The target was a prolyl 4-hydroxylase alpha subunit domain-containing protein from Hypocreomycetidae.

Target sequence: MVSKKDPVSRCLAKRLKSLMGNLQHPDTERLQLVKYAGGERFRMHNDYLPVHLEAKHPDGSTKKYNRLVSTFIYIGDDCTGGETYFPDIKGVGPSADGDKFSRTEDGMGLLVKPKKGNAVIWHNVHQNGTGDERMAHAGLPVLNGTKIGMNLFGIYYPDEPLVGGN

Starting nanobody, numbered sequentially: QVQLVESGGRLVQTGGSLRLSCAASGDTSNRFLLGWFRQAPGKEREFVAAINFIVRKTYYADSVAGRFTISRDNAKNTVALQMNSLKPEDTAIYYCAAFVFETEDNIKIYWGQGTQVTVSS

The two are predicted to dock like this:
């Protein structure tokens, strides 16, 4: 866990809020630094929370929240494997293969390559606030070397307007 | 448990070709990846090539890409490494590896005993 007062954490949180525009995003979870070495992976999951957590809202009250947006930032990519795999992102054509993405051989899933300096960002919820099951993902095994990254989650308060809230 | 037996390692000349094979036996039901690693004297074990069966993806180390080809024979439960344009720096003990799910969160790697490949100048 990285302090919210850390200059890097503040910069990344500000950039995420800017990307989200005027959607309800007054805050983020604390930045999580993660490291994966040979044989390590992260199992298939969704980032949205089936049971909401509580956080201090900007108005000073304590409110339940969920994860609206996930960001995974690659800061160490001296590794083989370790892709972020989205099996339910379908219709991935051959032109997806490149520096940032690849696909399974059958084209029925998206692979996001670890590349230092890149980030992958996705929405965890539908417009009505329900979890988007298509965003299920896994960290594939690191076959060699070390993958280093950071998780940054944008917060959503279900009791507030999704668009145009403050 | 998974048991792995490598074969095909020998002495070859620079520029030559060699095919390694790895047979897997035992409880292979949770195996999701087969691959090759190698270790030269005084160096750490390094990745060479692998096939992940769940995502149907092959991987190659940069040092062997375009020269080595990994393939799988599902009927015989074997994996092979075709090694072309061999260089003295490819000299190493080559190990077959199987990655197996022990639990949803844990992976175990089984190793073969290795087969020696020596590339002479």
């Amino acid at each position: 866990m990285v302090s919210k007062k850390d200059p890097v954490s503040r910069c990344l949180a500000k950039r995420l809020k800017s990307l989200m525009g005027n959607l309800q995003h007054p805050d983020t979870e604390r930045l999580q630094l993660v490291k994966y070495a040979g044989g390590e992976r992260f199992r298939m999951h969704n980032d949205y929370l089936p049971v909401h957590l509580e956080a201090k809202h900007p108005d000073g009250s304590t409110k339940k929240y969920n994860r609206l947006v996930s960001t995974f930032i690659y800061i160490g990519d001296d590794c083989t494997g370790g892709e972020t795999y989205f099996p339910d992102i379908k219709g991935v054509g051959p032109s997806a293969d490149g520096d940032k993405f690849s696909r399974t051989e059958d084209g029925m899933g998206l692979l996001v390559k670890p590349k230092k300096g890149n980030a992958v960002i996705w929405h965890n919820v539908h417009q009505n606030g329900t979890g988007d099951e298509r965003m299920a993902h896994a960290g594939l095994p690191v076959l060699n070397g070390t993958k280093i990254g950071m998780n940054l989650f944008g917060i959503y308060y279900p009791d507030e307007p999704l668009v145009g809230g403050n | 448990q998974v048991q792995l037996v490598e074969s095909g390692g020998r002495l070859v000349q620079t520029g030559g070709s060699l095919r390694l094979s790895c047979a897997a036996s035992g409880d292979t039901s949770n195996r999701f990846l087969l691959g090759w690693f190698r270790q030269a004297p005084g160096k750490e074990r390094e990745f060479v090539a692998a096939i992940n069966f769940i995502v149907r993806k092959t991987y190659y180390a940069d040092s062997v890409a375009g020269r080595f080809t990994i393939s799988r024979d599902n009927a015989k439960n074997t994996v092979a490494l075709q090694m072309n344009s061999l260089k003295p720096e490819d000299t190493a003990i080559y190990y077959c590896a199987a990655f197996v799910f022990e639990t949803e969160d844990n992976i175990k790697i089984y190793w073969g005993q290795g087969t020696q490949v020596t590339v002479s100048s």

All structures and outcomes here were computed, not measured, by scoring predicted binding interfaces.

The first variant combined N52V and F101Q. Binder Asn52, in CDR2, had grazed target Pro141, while Phe101, in CDR3, lay against target Arg41. The result was a large predicted gain. Val52 nestled against target Pro141 and Leu143, and Gln101 hydrogen-bonded to target Arg41. Each plausibly matched its partners' polarity better, though their contributions could not be separated. This variant became the baseline.

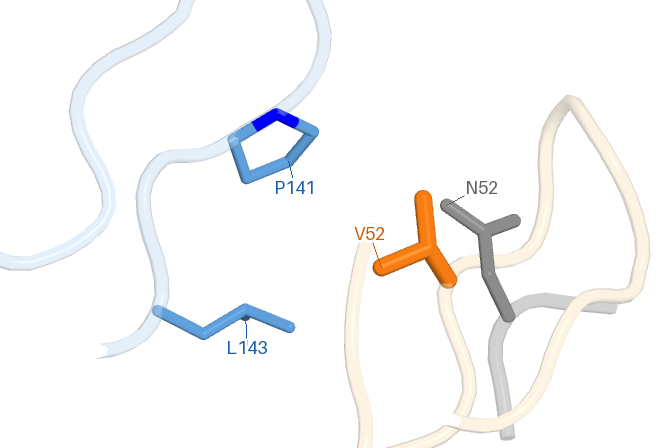
N52V beside target Pro141 and Leu143, with the old side chain gray, the new one orange and target residues blue. Throughout, dashed lines are the polar contacts of just the one model drawn; the description keeps to bonds found in a majority of the models.

F32Q replaced a CDR1 ring resting on target Arg41 and Pro141, while E104W replaced a CDR3 glutamate salt-bridged to target Arg43. The pair was expected to reduce affinity sharply. Gln32 only brushed target Arg41, and Trp104 touched target Arg43 without pairing its charge, so lost packing and electrostatics may both have mattered.

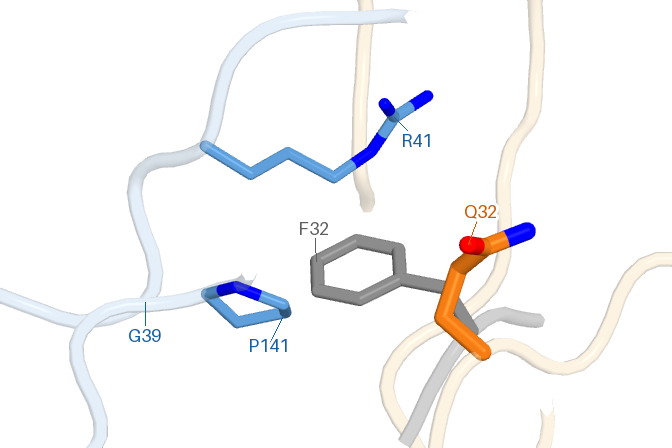
F32Q near target Gly39, Arg41 and Pro141.

F32Q was next paired with I107N, at a CDR3 position that skimmed target Gly39 and Glu40. This variant was inferior by the score. Asn107 hydrogen-bonded to the backbone of target Gly39, apparently too little compensation for the missing ring.

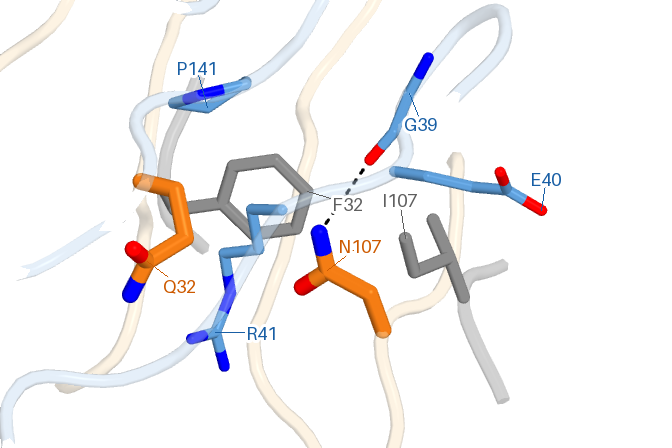
F32Q and I107N with target Gly39, Glu40, Arg41 and Pro141.

F32L changed the same ring, alongside R56V in CDR2, where arginine lightly touched target Glu105. A large predicted loss followed. Leu32 held target Arg41 but not Pro141, and Val56 stayed marginal. Leucine may have been a poor substitute for a broad, flat ring.

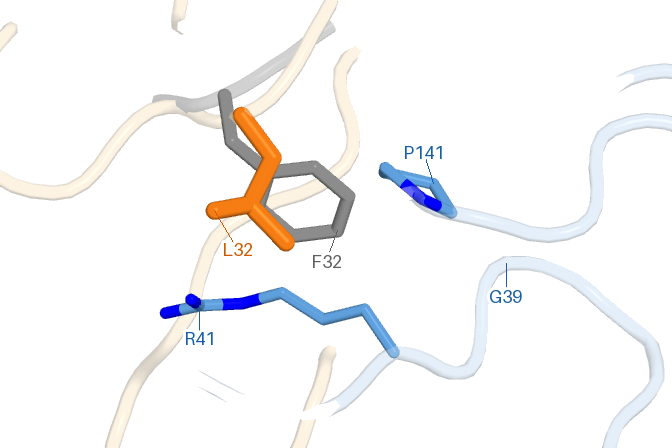
F32L near target Gly39, Arg41 and Pro141.

F32I came with V55L, which altered a CDR2 valine seated against target Tyr85, Thr104 and Leu140. The variant was expected to be a much weaker binder. Ile32 kept both of the ring's partners, but Leu55 lost target Thr104, and neighbouring binder Ile54 left target Tyr85. The longer leucine perhaps unsettled the loop.

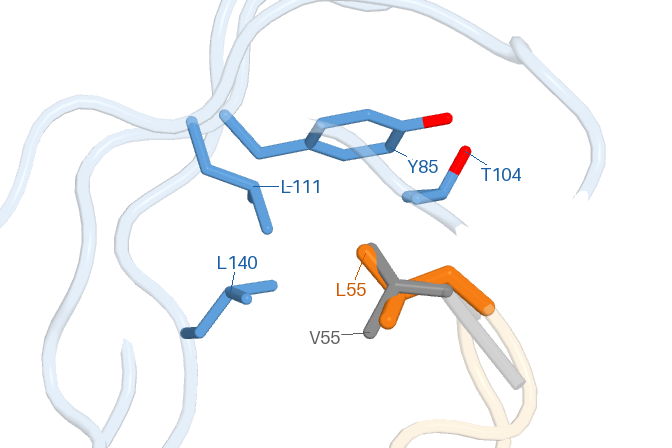
V55L among target Tyr85, Thr104, Leu111 and Leu140.

V55M changed that valine again, while I107V shortened the isoleucine near target Gly39 and Glu40. By the score, this was far inferior. Met55 kept valine's partners and added target Leu111, yet binder Val52 came off target Leu143. Extra reach may have cost a good fit nearby.

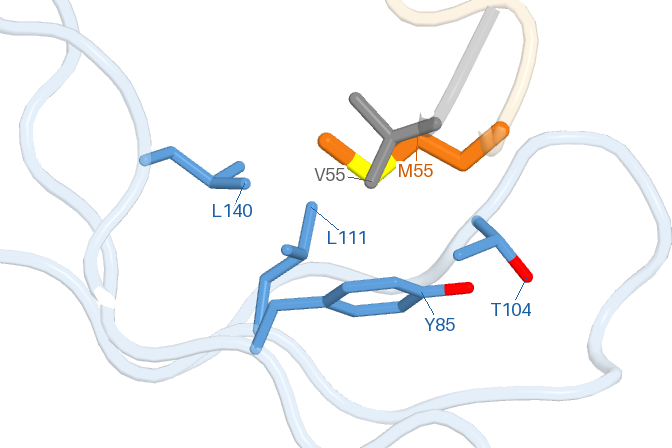
V55M among target Tyr85, Thr104, Leu111 and Leu140.

F32I and V55W altered the ring on target Pro141 and the valine on target Tyr85. The predicted loss was large. The nanobody could not be placed reliably, leaving no contacts to interpret, although crowding by tryptophan was a plausible cause.

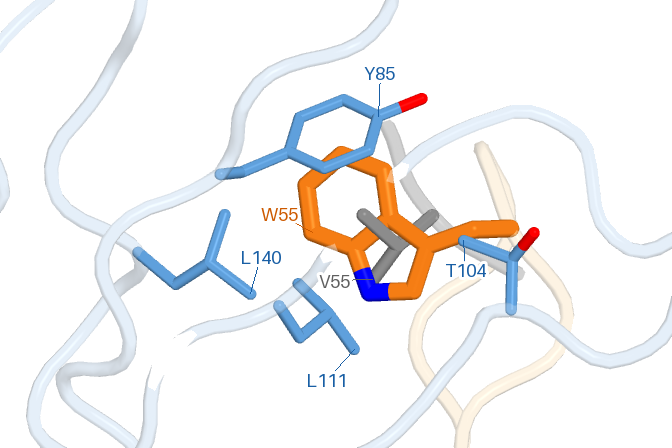
V55W with target Tyr85, Thr104, Leu111 and Leu140.

L33A trimmed a CDR1 leucine lying on target Pro141 and Leu143, and N106R changed a CDR3 residue with no lasting target contact. Together they were expected to enhance affinity. Ala33 scarcely reached the target and Arg106 found no steady partner, but binder Phe99 settled onto target Leu143, and binder Ile107 onto target Gly39. Framework Phe47 lost target Leu143. Less bulk may have let CDR3 approach, though neither edit was tested alone. Both were carried into the new baseline.

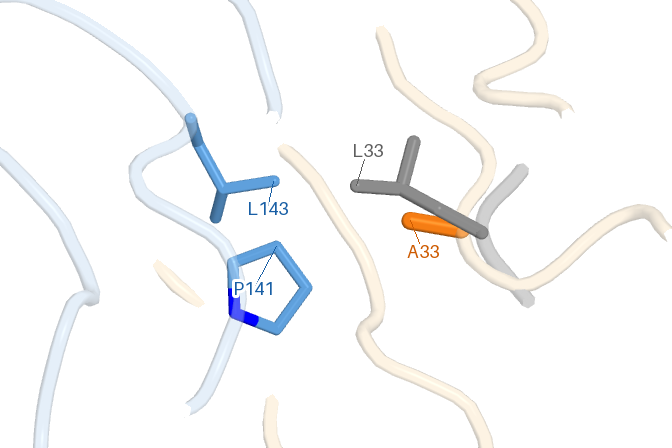
L33A beside target Pro141 and Leu143.

F32A removed the ring from target Arg41 and Pro141, while L34M changed a CDR1 residue without a steady partner. A weaker binder was expected. Ala32 merely grazed target Pro141 and Met34 remained uninvolved, pointing to the missing ring as the likelier cause.

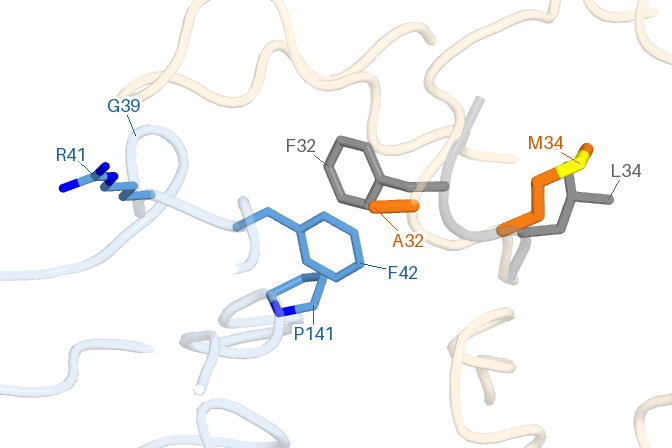
F32A and L34M with target Gly39, Arg41, Phe42 and Pro141.

In CDR3, F99S replaced a ring against target Gly39 and Leu143, and I107K an isoleucine against target Gly39 and Glu40. This brought a predicted loss. Ser99 made no stable contact, while Lys107 lay along target Glu40 and Arg41, probably without making up for the lost nonpolar cover.

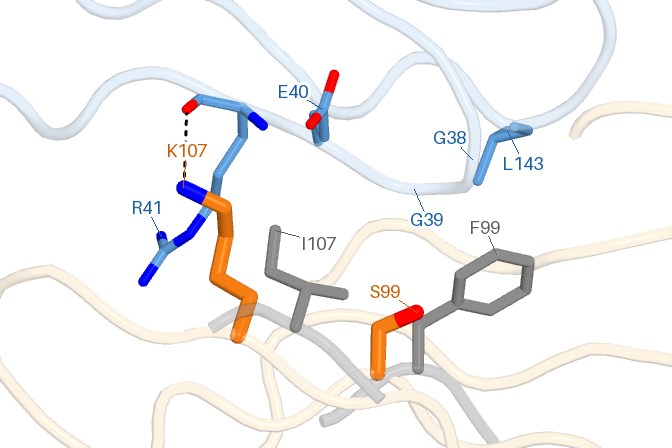
F99S and I107K with target Gly38, Gly39, Glu40, Arg41 and Leu143.

R56N and Y59M both fell in CDR2. In this baseline, Arg56 formed a salt bridge with target Asp106, while Tyr59 covered target Thr80, Gly81, Glu83 and Leu143 and hydrogen-bonded to that glutamate. The edits were expected to reduce affinity greatly. Asn56 hydrogen-bonded to target Glu105 instead, and Met59, lacking a hydroxyl, lost target Glu83. Giving up both original links to acidic residues probably contributed.

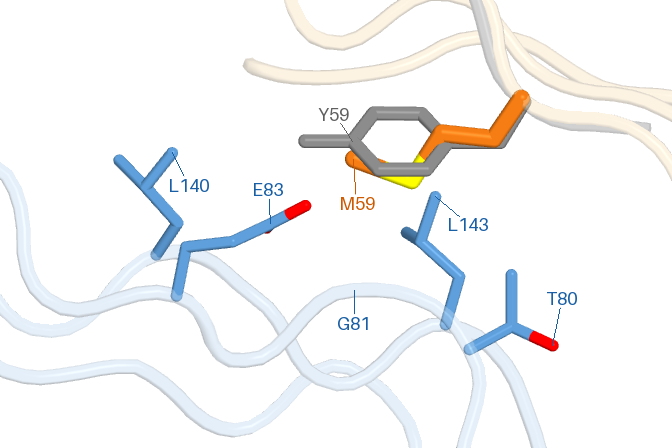
Y59M near target Thr80, Gly81, Glu83 and Leu143.

A33P changed the alanine just reaching target Leu143, and F99L the ring on target Gly39 and Leu143. The variant was far inferior by the score. Leu99 retained only the glycine, Pro33 brushed target Pro141, and binder Phe32 lost both its partners. Proline's rigid backbone may have distorted CDR1.

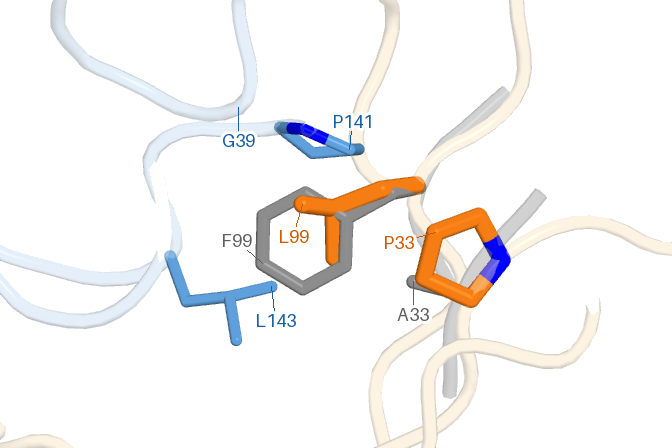
F99L and A33P with target Gly39, Pro141 and Leu143.

A50M enlarged a CDR2 alanine touching target Leu143, while R56Y replaced the arginine paired with target Asp106. The outcome was a predicted loss. Met50 kept the same partner, but Tyr56 only skimmed target Glu105, suggesting a cost for the broken salt bridge.

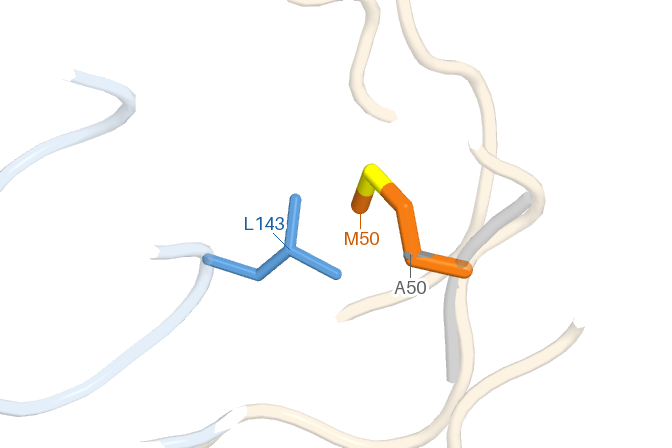
A50M beside target Leu143.

V55Y replaced the valine on target Tyr85, Thr104 and Leu140, and I109H a CDR3 residue grazing target Gly38. A much weaker binder was expected. His109 hydrogen-bonded to that glycine's backbone, but Tyr55 traded target Thor104 for Pro141, and binder Ala50 and Ile54 lost packing. Bulk at position 55 again seemed to disturb CDR2.

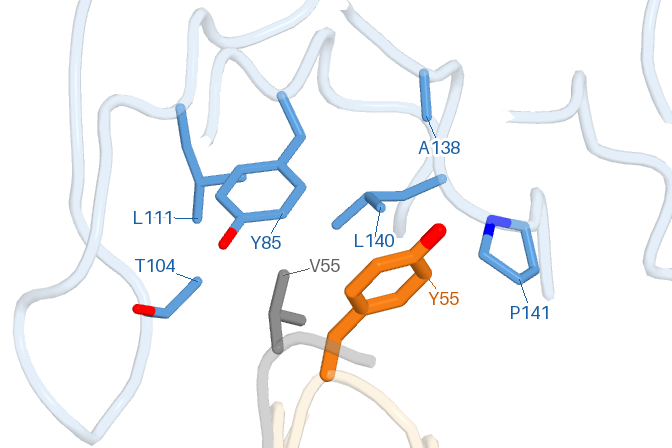
V55Y among target Tyr85, Thr104, Leu140 and Pro141.

E102M changed a CDR3 glutamate with no persistent contact, and I109V shortened the isoleucine near target Gly38. The score was essentially unchanged, and the baseline was retained. Met102 stayed unengaged and Val109 still grazed the glycine, as might be expected of peripheral positions.

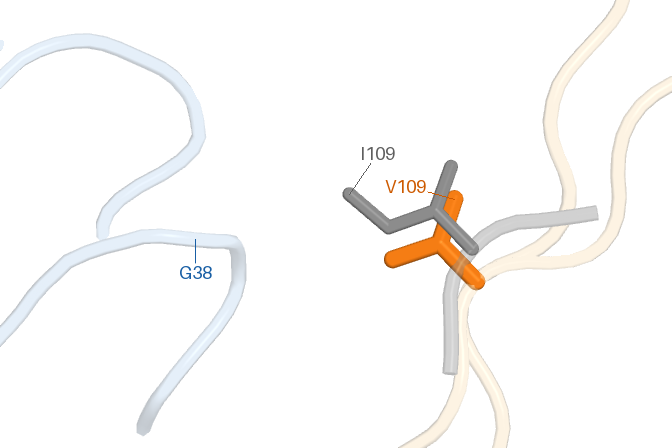
I109V beside target Gly38.

F32Y added a hydroxyl to the ring on target Arg41 and Pro141, while V55Q replaced the valine on target Tyr85, Thor104 and Leu140. They produced a large predicted loss. Tyr32 exchanged target Arg41 for Leu143, Gln55 left target Tyr85 and Leu140, and binder Ala50 and Val52 lost their packing. New backbone hydrogen bonds to target Gly39, Arg41 and Glu105 apparently could not replace the nonpolar fit.

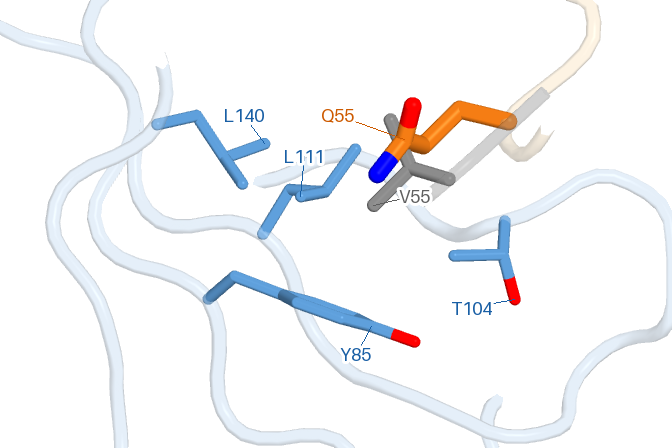
V55Q among target Tyr85, Thr104, Leu111 and Leu140.

F32L revisited that ring, together with I109V near target Gly38. This pairing was expected to reduce affinity. Leu32 kept target Pro141 but lost Arg41, and Val109 had no steady contact. Because I109V had been tolerated alongside E102M, F32L was the likelier cause.

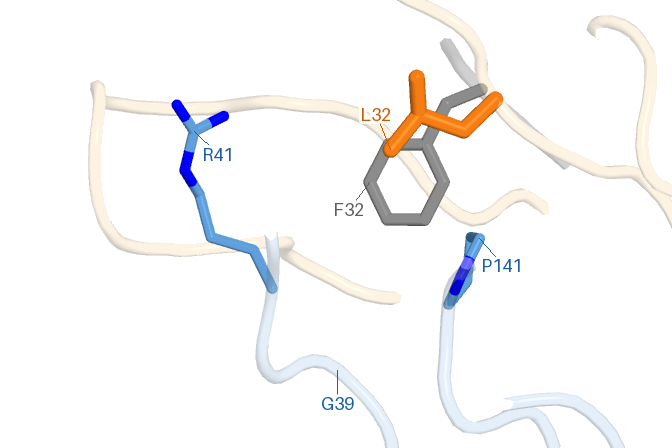
F32L with target Gly39, Arg41 and Pro141.

K57L replaced a CDR2 lysine resting on target Leu111, and Y59N the tyrosine hydrogen-bonded to target Glu83. The variant was far inferior by the score. No dependable binding arrangement emerged, so contacts could not explain the result, though asparagine was probably too short to stand in for tyrosine.

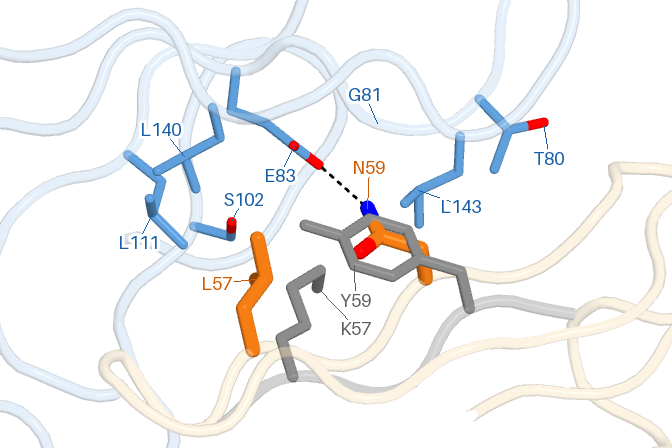
Y59N and K57L near target Thr80, Gly81, Glu83, Leu111 and Leu143.

The best design carried L33A, N52V, F101Q and N106R. It had a confidently modelled interface and was expected to be a much stronger binder than the start.

Final sequence: QVQLVESGGRLVQTGGSLRLSCAASGDTSNRFALGWFRQAPGKEREFVAAIVFIVRKTYYADSVAGRFTISRDNAKNTVALQMNSLKPEDTAIYYCAAFVQETEDRIKIYWGQGTQVTVSS

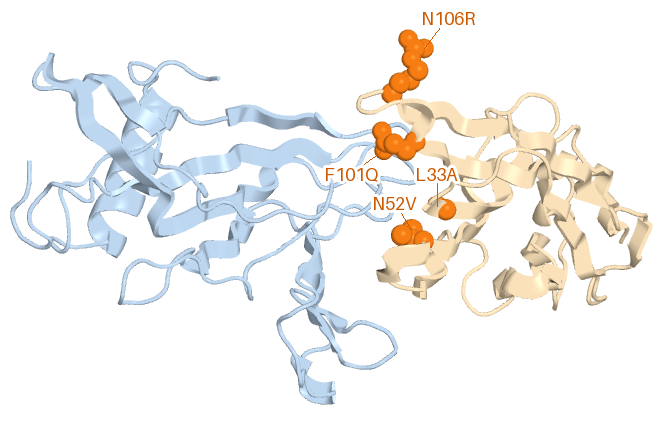
The final complex, with the target pale blue, the binder pale orange and the side chains changed from the start as orange spheres.

The predictions favored close nonpolar cover of target Pro141 and Leu143, supplied by the binder's compact Ala50 and Val52 and its Phe32 and Phe99 rings, with a small alanine at position 33. They also favored the short, branched Val55 against target Tyr85, Thr104 and Leu140. Around these patches, the preferred binder residues met charged partners: Tyr59 hydrogen-bonded to target Glu83, Gln101 to target Arg41, and Arg56 paired with target Asp106.

Because edits came in pairs, these preferences remained inferences. The predictions argued against replacing binder Phe32, Tyr59 or Phe99, enlarging Val55, removing the charge at position 56 or placing proline at 33. They also disfavored gaining hydrogen bonds at the expense of established packing.